Engineer: The target is a bacterial ester cyclase: MTSDSEYNKALVRAHYEATANHFDPPAIDDQVGEDFFDHAAGARLGPEGVKRHIQGMKVVFPDLRVTIEDIIAEGDRVAVRARWQGTHSADFRGIPASHERIEFTGMVFWRIADGKIRERWASVDLLGPLKEAAEV
The starting design is an 80-residue minibinder: SDDDEEEELIERFLSLMSPYSDIFDEIFEKFFFGDGDPDELDEEERELGEALEDLIDLLVKKRGMTYPEAYQLIKELARQ

A model of the two together, with the target as the first chain:
């Protein structure tokens, strides 16, 4: 629980700011390793894949915002409990745009090495809230 | 000029997208989110996704559209 842990948490906080809260491609290039692998996507994304994913999220949720509700770190790992909010503004996952404001939550596990984000595991419950909003 | 660039990008996109208008959302999700096998995009699908990305960015920056507004406009153009 050292300066490395505080550095790693700060990096992950900055990453959420550079992605969901304010898309900042140069910051993403600085934060994400070329070999970045996202297990939730099942793919090596690197910085370009991250930018592409966020561009897609901005189409579906143009006002997307993430709030970190809890963040802990040990060794090269950072774990985040987070809440996302946004307005469902485009057809997505077979669900027509509802134009309803939705909230979804999740747990995300990050690996940091050499000052950069290298891996991500996530369990995020997006589909349930989308289906509920579409029924309104 | 900027108007010429926009028109050229729209024309490029429409020429690529016309055969795929019925699966527009599928192409979007494959390209931006990598759903399914990332290697399943053929060269034409990748080129279409890149054209879509460029056109969305142009419309947002040049016309002040939101991302979903730009996406919806592009979908409507592809249906014509």
């Amino acid at each position: 629980m050292t300066s490395d842990s505080e550095y790693n948490k700060a990096l992950v906080r900055a990453h959420y700011e550079a992605t969901a809260n304010h898309f900042d491609p140069p910051a993403i290039d600085d934060q994400v390793g070329e070999d970045f692998f996202d297990h939730a996507a099942g793919a090596r994304l690197g910085p370009e894949g991250v930018k592409r994913h966020i561009q897609g999220m901005k189409v579906v949720f143009p006002d997307l915002r993430v709030t970190i509700e809890d963040i802990i770190a040990e060794g090269d790992r950072v774990a985040v409990r987070a809440r996302w909010q946004g307005t469902h503004s485009a057809d997505f996952r077979g669900i027509p745009a509802s134009h309803e404001r939705i909230e979804f939550t999740g747990m995300v596990f990050w690996r940091i090495a050499d000052g950069k984000i290298r891996e991500r595991w996530a369990s995020v419950d997006l589909l349930g809230p989308l289906k509920e909003a579409a029924e309104v | 000029s900027d108007d010429d660039e926009e028109e050229e990008l729209i024309e490029r996109f429409l020429s690529l997208m016309s055969p795929y208008s019925d699966i527009f959302d599928e192409i979007f999700e494959k390209f931006f989110f990598g759903d399914g096998d990332p290697d399943e995009l053929d060269e034409e699908e990748r080129e279409l996704g890149e054209a879509l990305e460029d056109l969305i960015d142009l419309l947002v920056k040049k016309r002040g559209m939101t991302y979903p507004e730009a996406y919806q406009l592009i979908k409507e153009l592809a249906r014509q």
How does it sit?

Analyst: All structures and binding changes here are computed, not measured. Binder helix 2 lays F28, F31, F32 and F33 along the target helix spanning R52 to V60, while binder E29 pairs with target R93. From helix 3, E53 meets target Q55, and from helix 4, Y67, P68 and Y71 gather around target V59. This design is our first reference.

Engineer: Binder F31 rests on target R52, and Y67 on K58 and V59. Is predicted binding lower or higher after F31K+Y67W?

Analyst: Much lower. The tryptophan lies against Q55 and V59, but the lysine only grazes R52. A positive charge beside arginine may be unfavorable, though either mutation could be responsible.

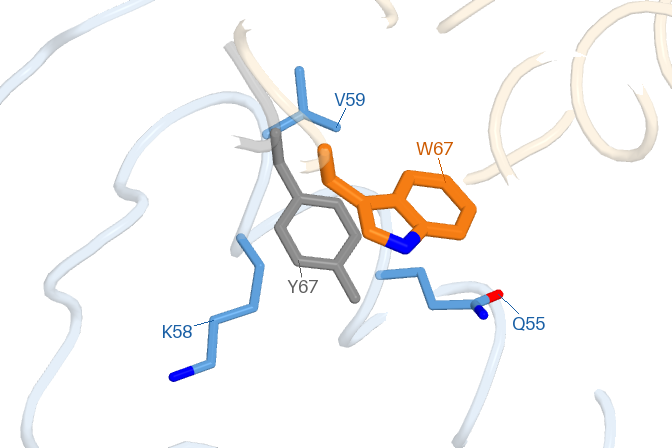
Y67W beside target Q55, K58 and V59, with the old side chain gray, the new one orange and target residues blue. Only one of the repeated predictions is pictured each time, with dashes for its possible hydrogen bonds; the description keeps to bonds found in a majority of the models.

Engineer: Binder F28 covers target G56, V59 and V60, while D57 brushes Q55. Would F28H+D57Y be a stronger or weaker candidate?

Analyst: Far weaker, the prediction suggests. The binder has no reliable placement, so new contacts cannot be read. Polar histidine may suit that greasy patch poorly.

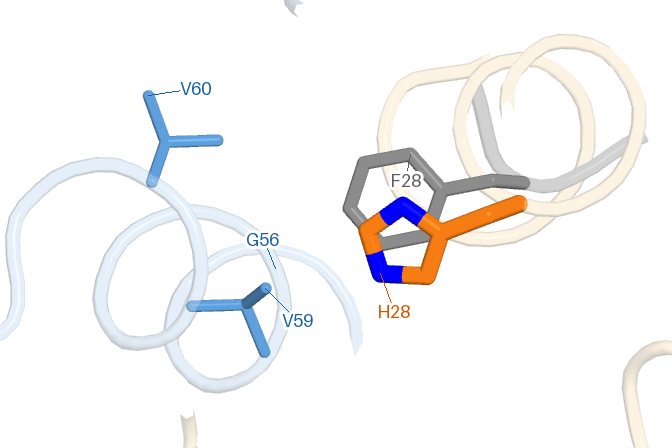
F28H with target G56, V59 and V60.

Engineer: Does D57E alone, at that light contact with target Q55, make the modelled association less stable?

Analyst: No, more stable, and this becomes the reference. Glutamate keeps the charge with a longer reach, yet still only skims Q55. Binder Y67 gains a hydrogen bond to target K58, but the contacts do not clearly explain the improvement.

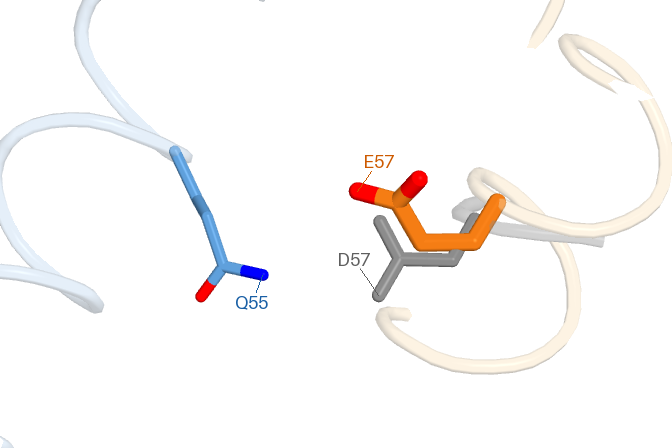
D57E near target Q55.

Engineer: Binder D25 sits near the like-charged target D91, and Y71 leans on V59. Does D25A+Y71L lower or raise predicted binding?

Analyst: It lowers it sharply, leaving the binder's position uncertain. Removing a repulsion should help in principle, so losing the tyrosine ring is a plausible, unproven cause.

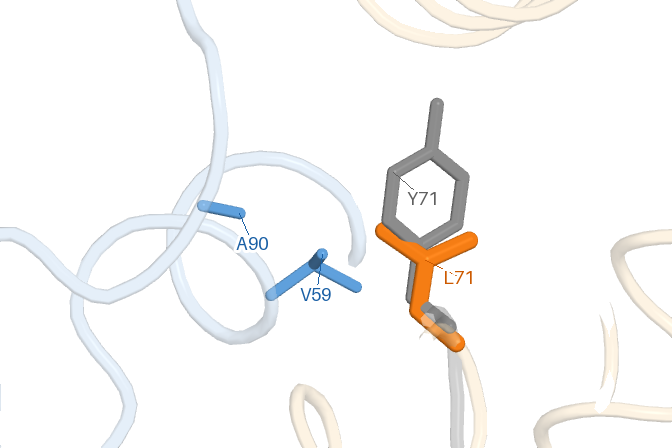
Y71L with target V59 and A90.

Engineer: Binder E29 holds target F92 and R93, E53 hydrogen-bonds to Q55, P68 touches V59, P62 and S89, and Y71 touches V59. Is E29Q+E53S+P68K+Y71I a stronger or weaker candidate?

Analyst: Much weaker, as modelled. Q29 trades the R93 salt bridge for a hydrogen bond to the D91 backbone, and K68 retains only P62. S53 still bonds to Q55 and I71 still meets V59. Lost packing and charge pairing probably add up.

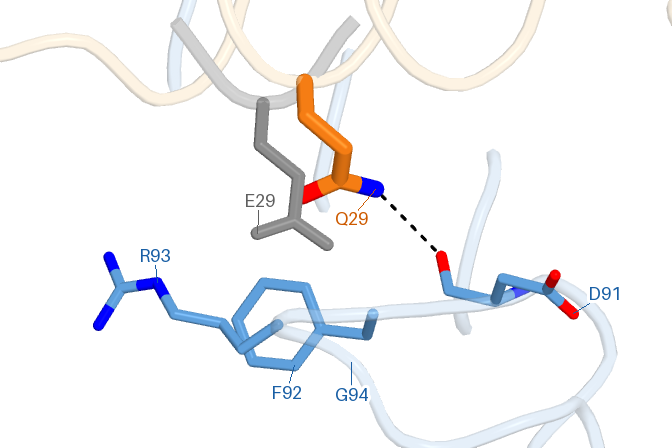
E29Q with target D91, F92, R93 and G94.

Engineer: Binder E53 and E57 face target Q55, Y71 meets V59, and K75 pairs with D91. Does E53D+E57D+Y71F+K75R destabilize the predicted complex?

Analyst: Yes, it becomes less stable. F71 and R75 keep their partners, but D53 loses the hydrogen bond to Q55. Shortening both acids, which also undoes D57E, is a likely contributor.

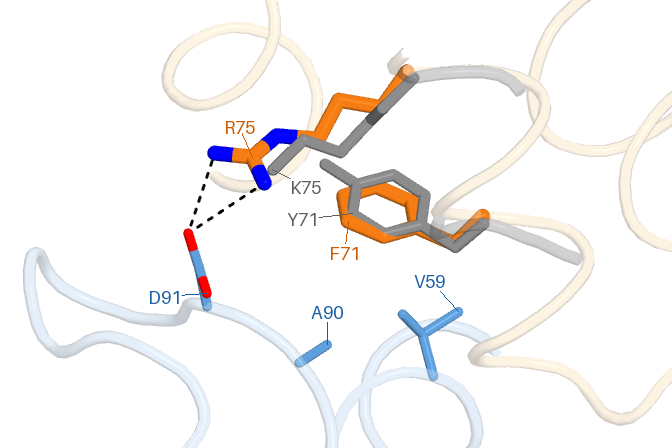
Y71F and K75R with target V59, A90 and D91.

Engineer: With binder F31 on target R52 and Y71 on V59, is computed binding lower or higher after F31M+Y71E?

Analyst: Far lower, with no dependable arrangement of the two chains. Both rings are gone, and a charge beside hydrophobic V59 may be especially costly.

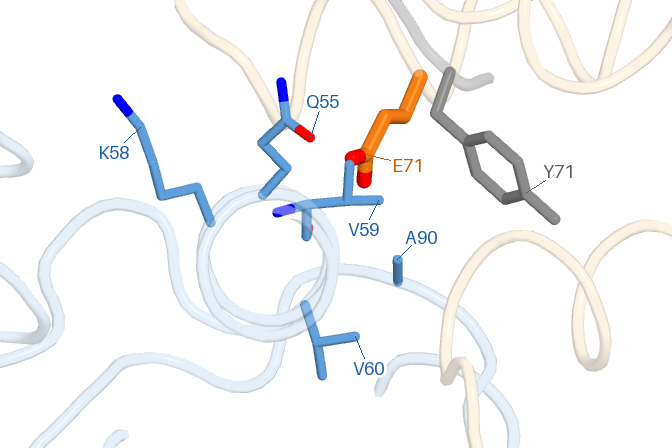
Y71E, laid onto the earlier design's pose, with target Q55, K58, V59, V60 and A90.

Engineer: Binder E40 is in a loop without a lasting target contact, and E53 hydrogen-bonds to target Q55. Would E40A+E53F be stronger or weaker?

Analyst: Stronger, by the prediction, and it is the new reference. F53 nestles among target F23, K51, R52 and Q55, and makes a backbone hydrogen bond with Q55. Binder I56 and Y67 also settle against Q55, though the Y67 bond to K58 goes. A40 stays away from the target, so the ring's broad burial is the likelier explanation.

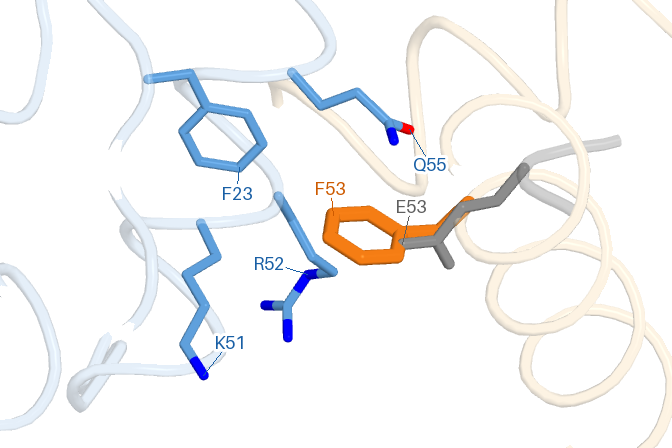
E53F with target F23, K51, R52 and Q55.

Engineer: Binder F32 spans target R52, Q55 and G56, and E57 now touches F23 and hydrogen-bonds to Q55. Does F32L+E57V make the modelled association less stable?

Analyst: Yes, much less. L32 keeps G56 and a backbone bond to H53 but releases R52 and Q55, while V57 hardly reaches Q55. Both replacements seem too short, and valine's side chain cannot hydrogen-bond.

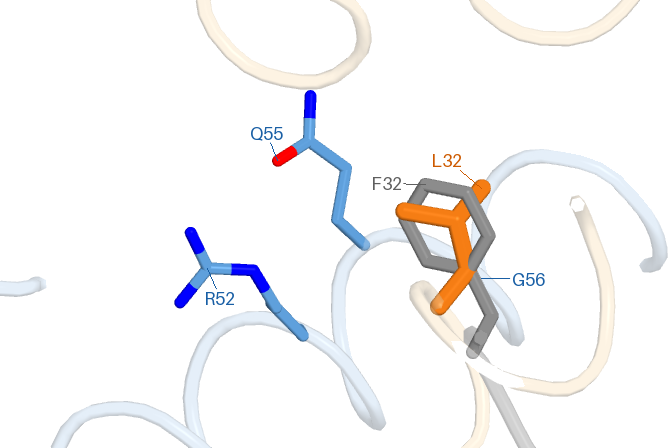
F32L with target R52, Q55 and G56.

Engineer: Binder F31 lies on target R52 with a backbone hydrogen bond, and E57 engages F23 and Q55. Is predicted binding lower or higher after F31Y+E57R?

Analyst: Much lower. Y31 preserves the R52 contacts, but R57 finds no steady partner and binder F53 loses K51. That points toward the charge reversal, near a helix already carrying positive K51, R52 and K58.

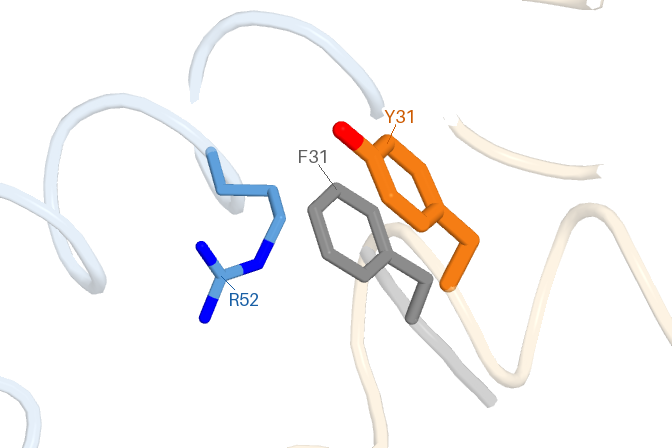
F31Y beside target R52.

Engineer: Binder F28 contacts target G56 and V59, and Y67 contacts Q55, K58 and V59. Is F28Q+Y67E a stronger or weaker candidate?

Analyst: Far weaker, in the prediction. Q28 disengages, and E67 keeps K58 and V59 without forming a salt bridge. The surface around V59 appears to prefer rings to these polar side chains.

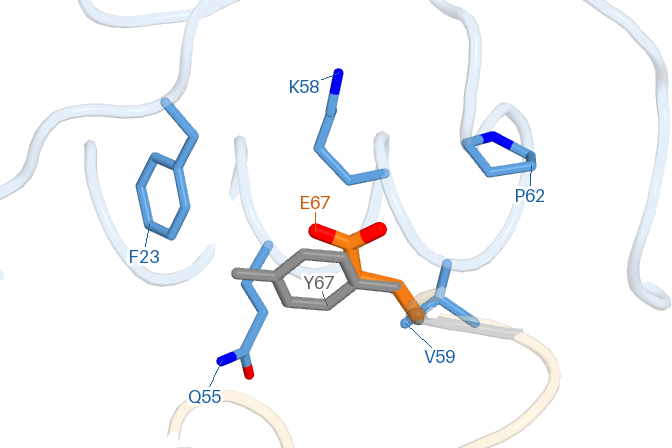
Y67E with target F23, Q55, K58, V59 and P62.

Engineer: Binder F31 sits on target R52, and P68 on V59, P62 and S89. Does F31Y+P68L destabilize the computed association?

Analyst: No, it stabilizes it, so both mutations join the reference. Y31 holds R52 as before, and L68 touches P62 and S89 but not V59. The contacts do not explain the gain, though leucine may suit helix 4 better. Tyrosine is evidently tolerated, strengthening the case against E57R.

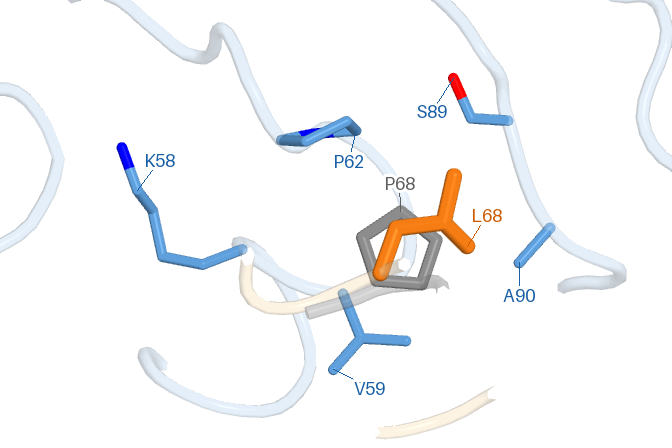
P68L with target K58, V59, P62, S89 and A90.

Engineer: Binder loop residue D35 touches target A41, and F53 sits among F23, K51, R52 and Q55. Does D35M+F53T lower or raise predicted binding?

Analyst: It lowers it greatly. M35 moves to target R93, T53 merely brushes Q55, and binder I56 and E57 lose packing too. Threonine is probably too small to replace the ring.

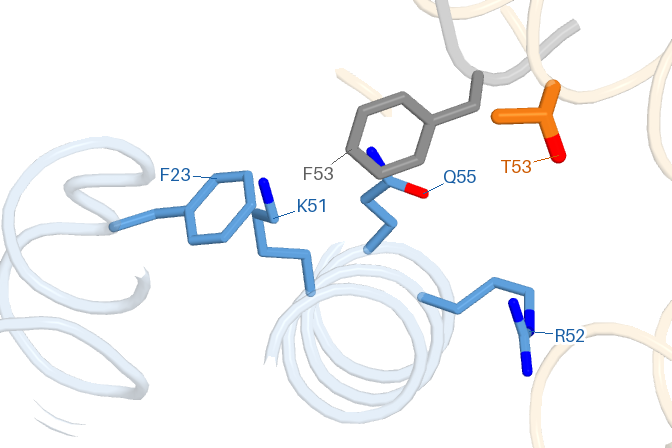
F53T with target F23, K51, R52 and Q55.

Engineer: Binder I56 touches target Q55, while I23, L58 and Q72 have no consistent target contact. Would I23N+I56M+L58F+Q72R be stronger or weaker?

Analyst: Stronger, the model suggests, making it the reference. M56 reaches both Q55 and V59, R72 skims S89, and N23 and F58 stay clear. Binder D35 gains L45 and a salt bridge to R52, and K61 bonds to the F23 backbone, while E29 loses its bond to the R93 backbone. Methionine's reach may help, but no mutation is isolated.

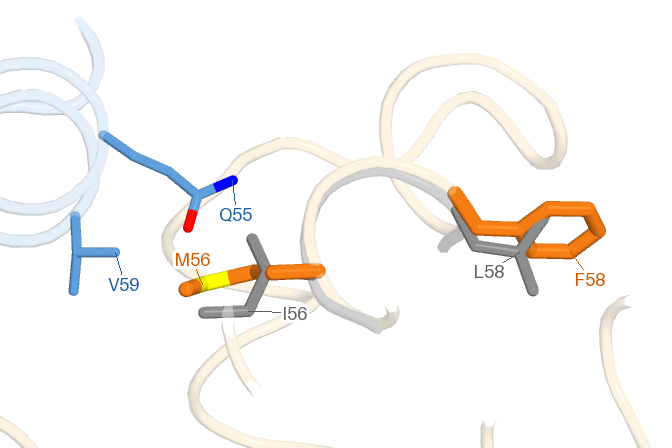
I56M and L58F with target Q55 and V59.

Engineer: Binder E29 grazes target R93, Y31 rests on R52, F32 on R52, Q55 and G56, and F33 on G56, M57, V60 and F92. Does E29M+Y31Q+F32M+F33K make the predicted association less stable?

Analyst: Yes, by a wide margin. M29 finds F92, but Q31 scarcely meets R52, M32 keeps only G56, and K33 leaves the hydrophobic patch. The D35 salt bridge also disappears. Stripping the aromatic face from helix 2 is the probable cause.

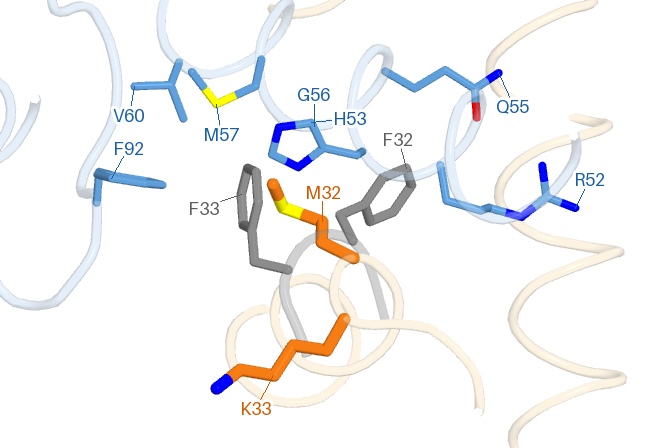
F32M and F33K with target R52, H53, Q55, G56, M57, V60 and F92.

Engineer: Binder Y31 lies on target R52, F53 among F23, K51, R52 and Q55, and L68 on P62 and S89, while K61 bonds to the F23 backbone. Is computed binding lower or higher after Y31L+F53V+K61A+L68E?

Analyst: Much lower. L31 has just a backbone bond with R52, V53 loses F23 and K51, A61 makes no lasting contact, and E68 sits loosely. The losses are widespread, so the blame may be shared.

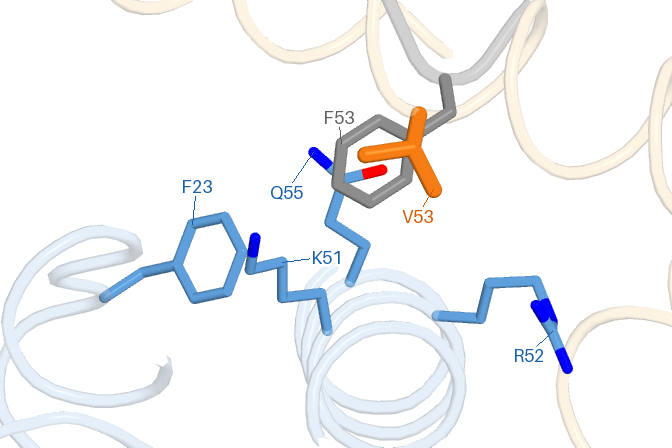
F53V with target F23, K51, R52 and Q55.

Engineer: Which design is best overall?

Analyst: The one carrying I23N+F31Y+E40A+E53F+I56M+D57E+L58F+P68L+Q72R. It is predicted to bind far better than the start, with a confidently modelled interface.
Its sequence is: SDDDEEEELIERFLSLMSPYSDNFDEIFEKYFFGDGDPDALDEEERELGEALFDLMEFLVKKRGMTYLEAYRLIKELARQ

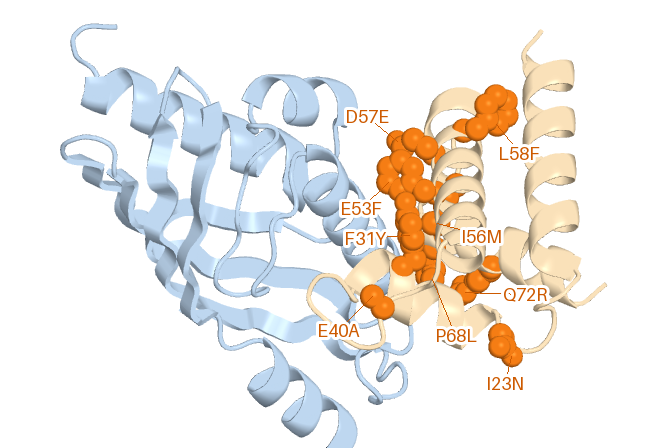
The final complex, with the target pale blue, the binder pale orange and side chains that differ from the start as orange spheres.

Engineer: What does this target want from a binder?

Analyst: The predictions favor aromatic cover along the target helix from K51 to V60. That means phenylalanine or tyrosine at binder 31 against R52, F32 across R52, Q55 and G56, and F33 against M57, V60 and F92. F53 adds a ring beside target F23, while F28, M56, Y67 and Y71 surround V59 and L68 meets P62.

At the edges, they favor glutamate at binder 57 for target Q55, with D35 pairing with R52 and K61 bonding to the F23 backbone. They disfavor small residues at 53, positive charge at 31 or 57, and polar or charged replacements for the rings at 28, 33, 67 and 71. Only D57E appears alone, so the other preferences are inferred from combined mutations.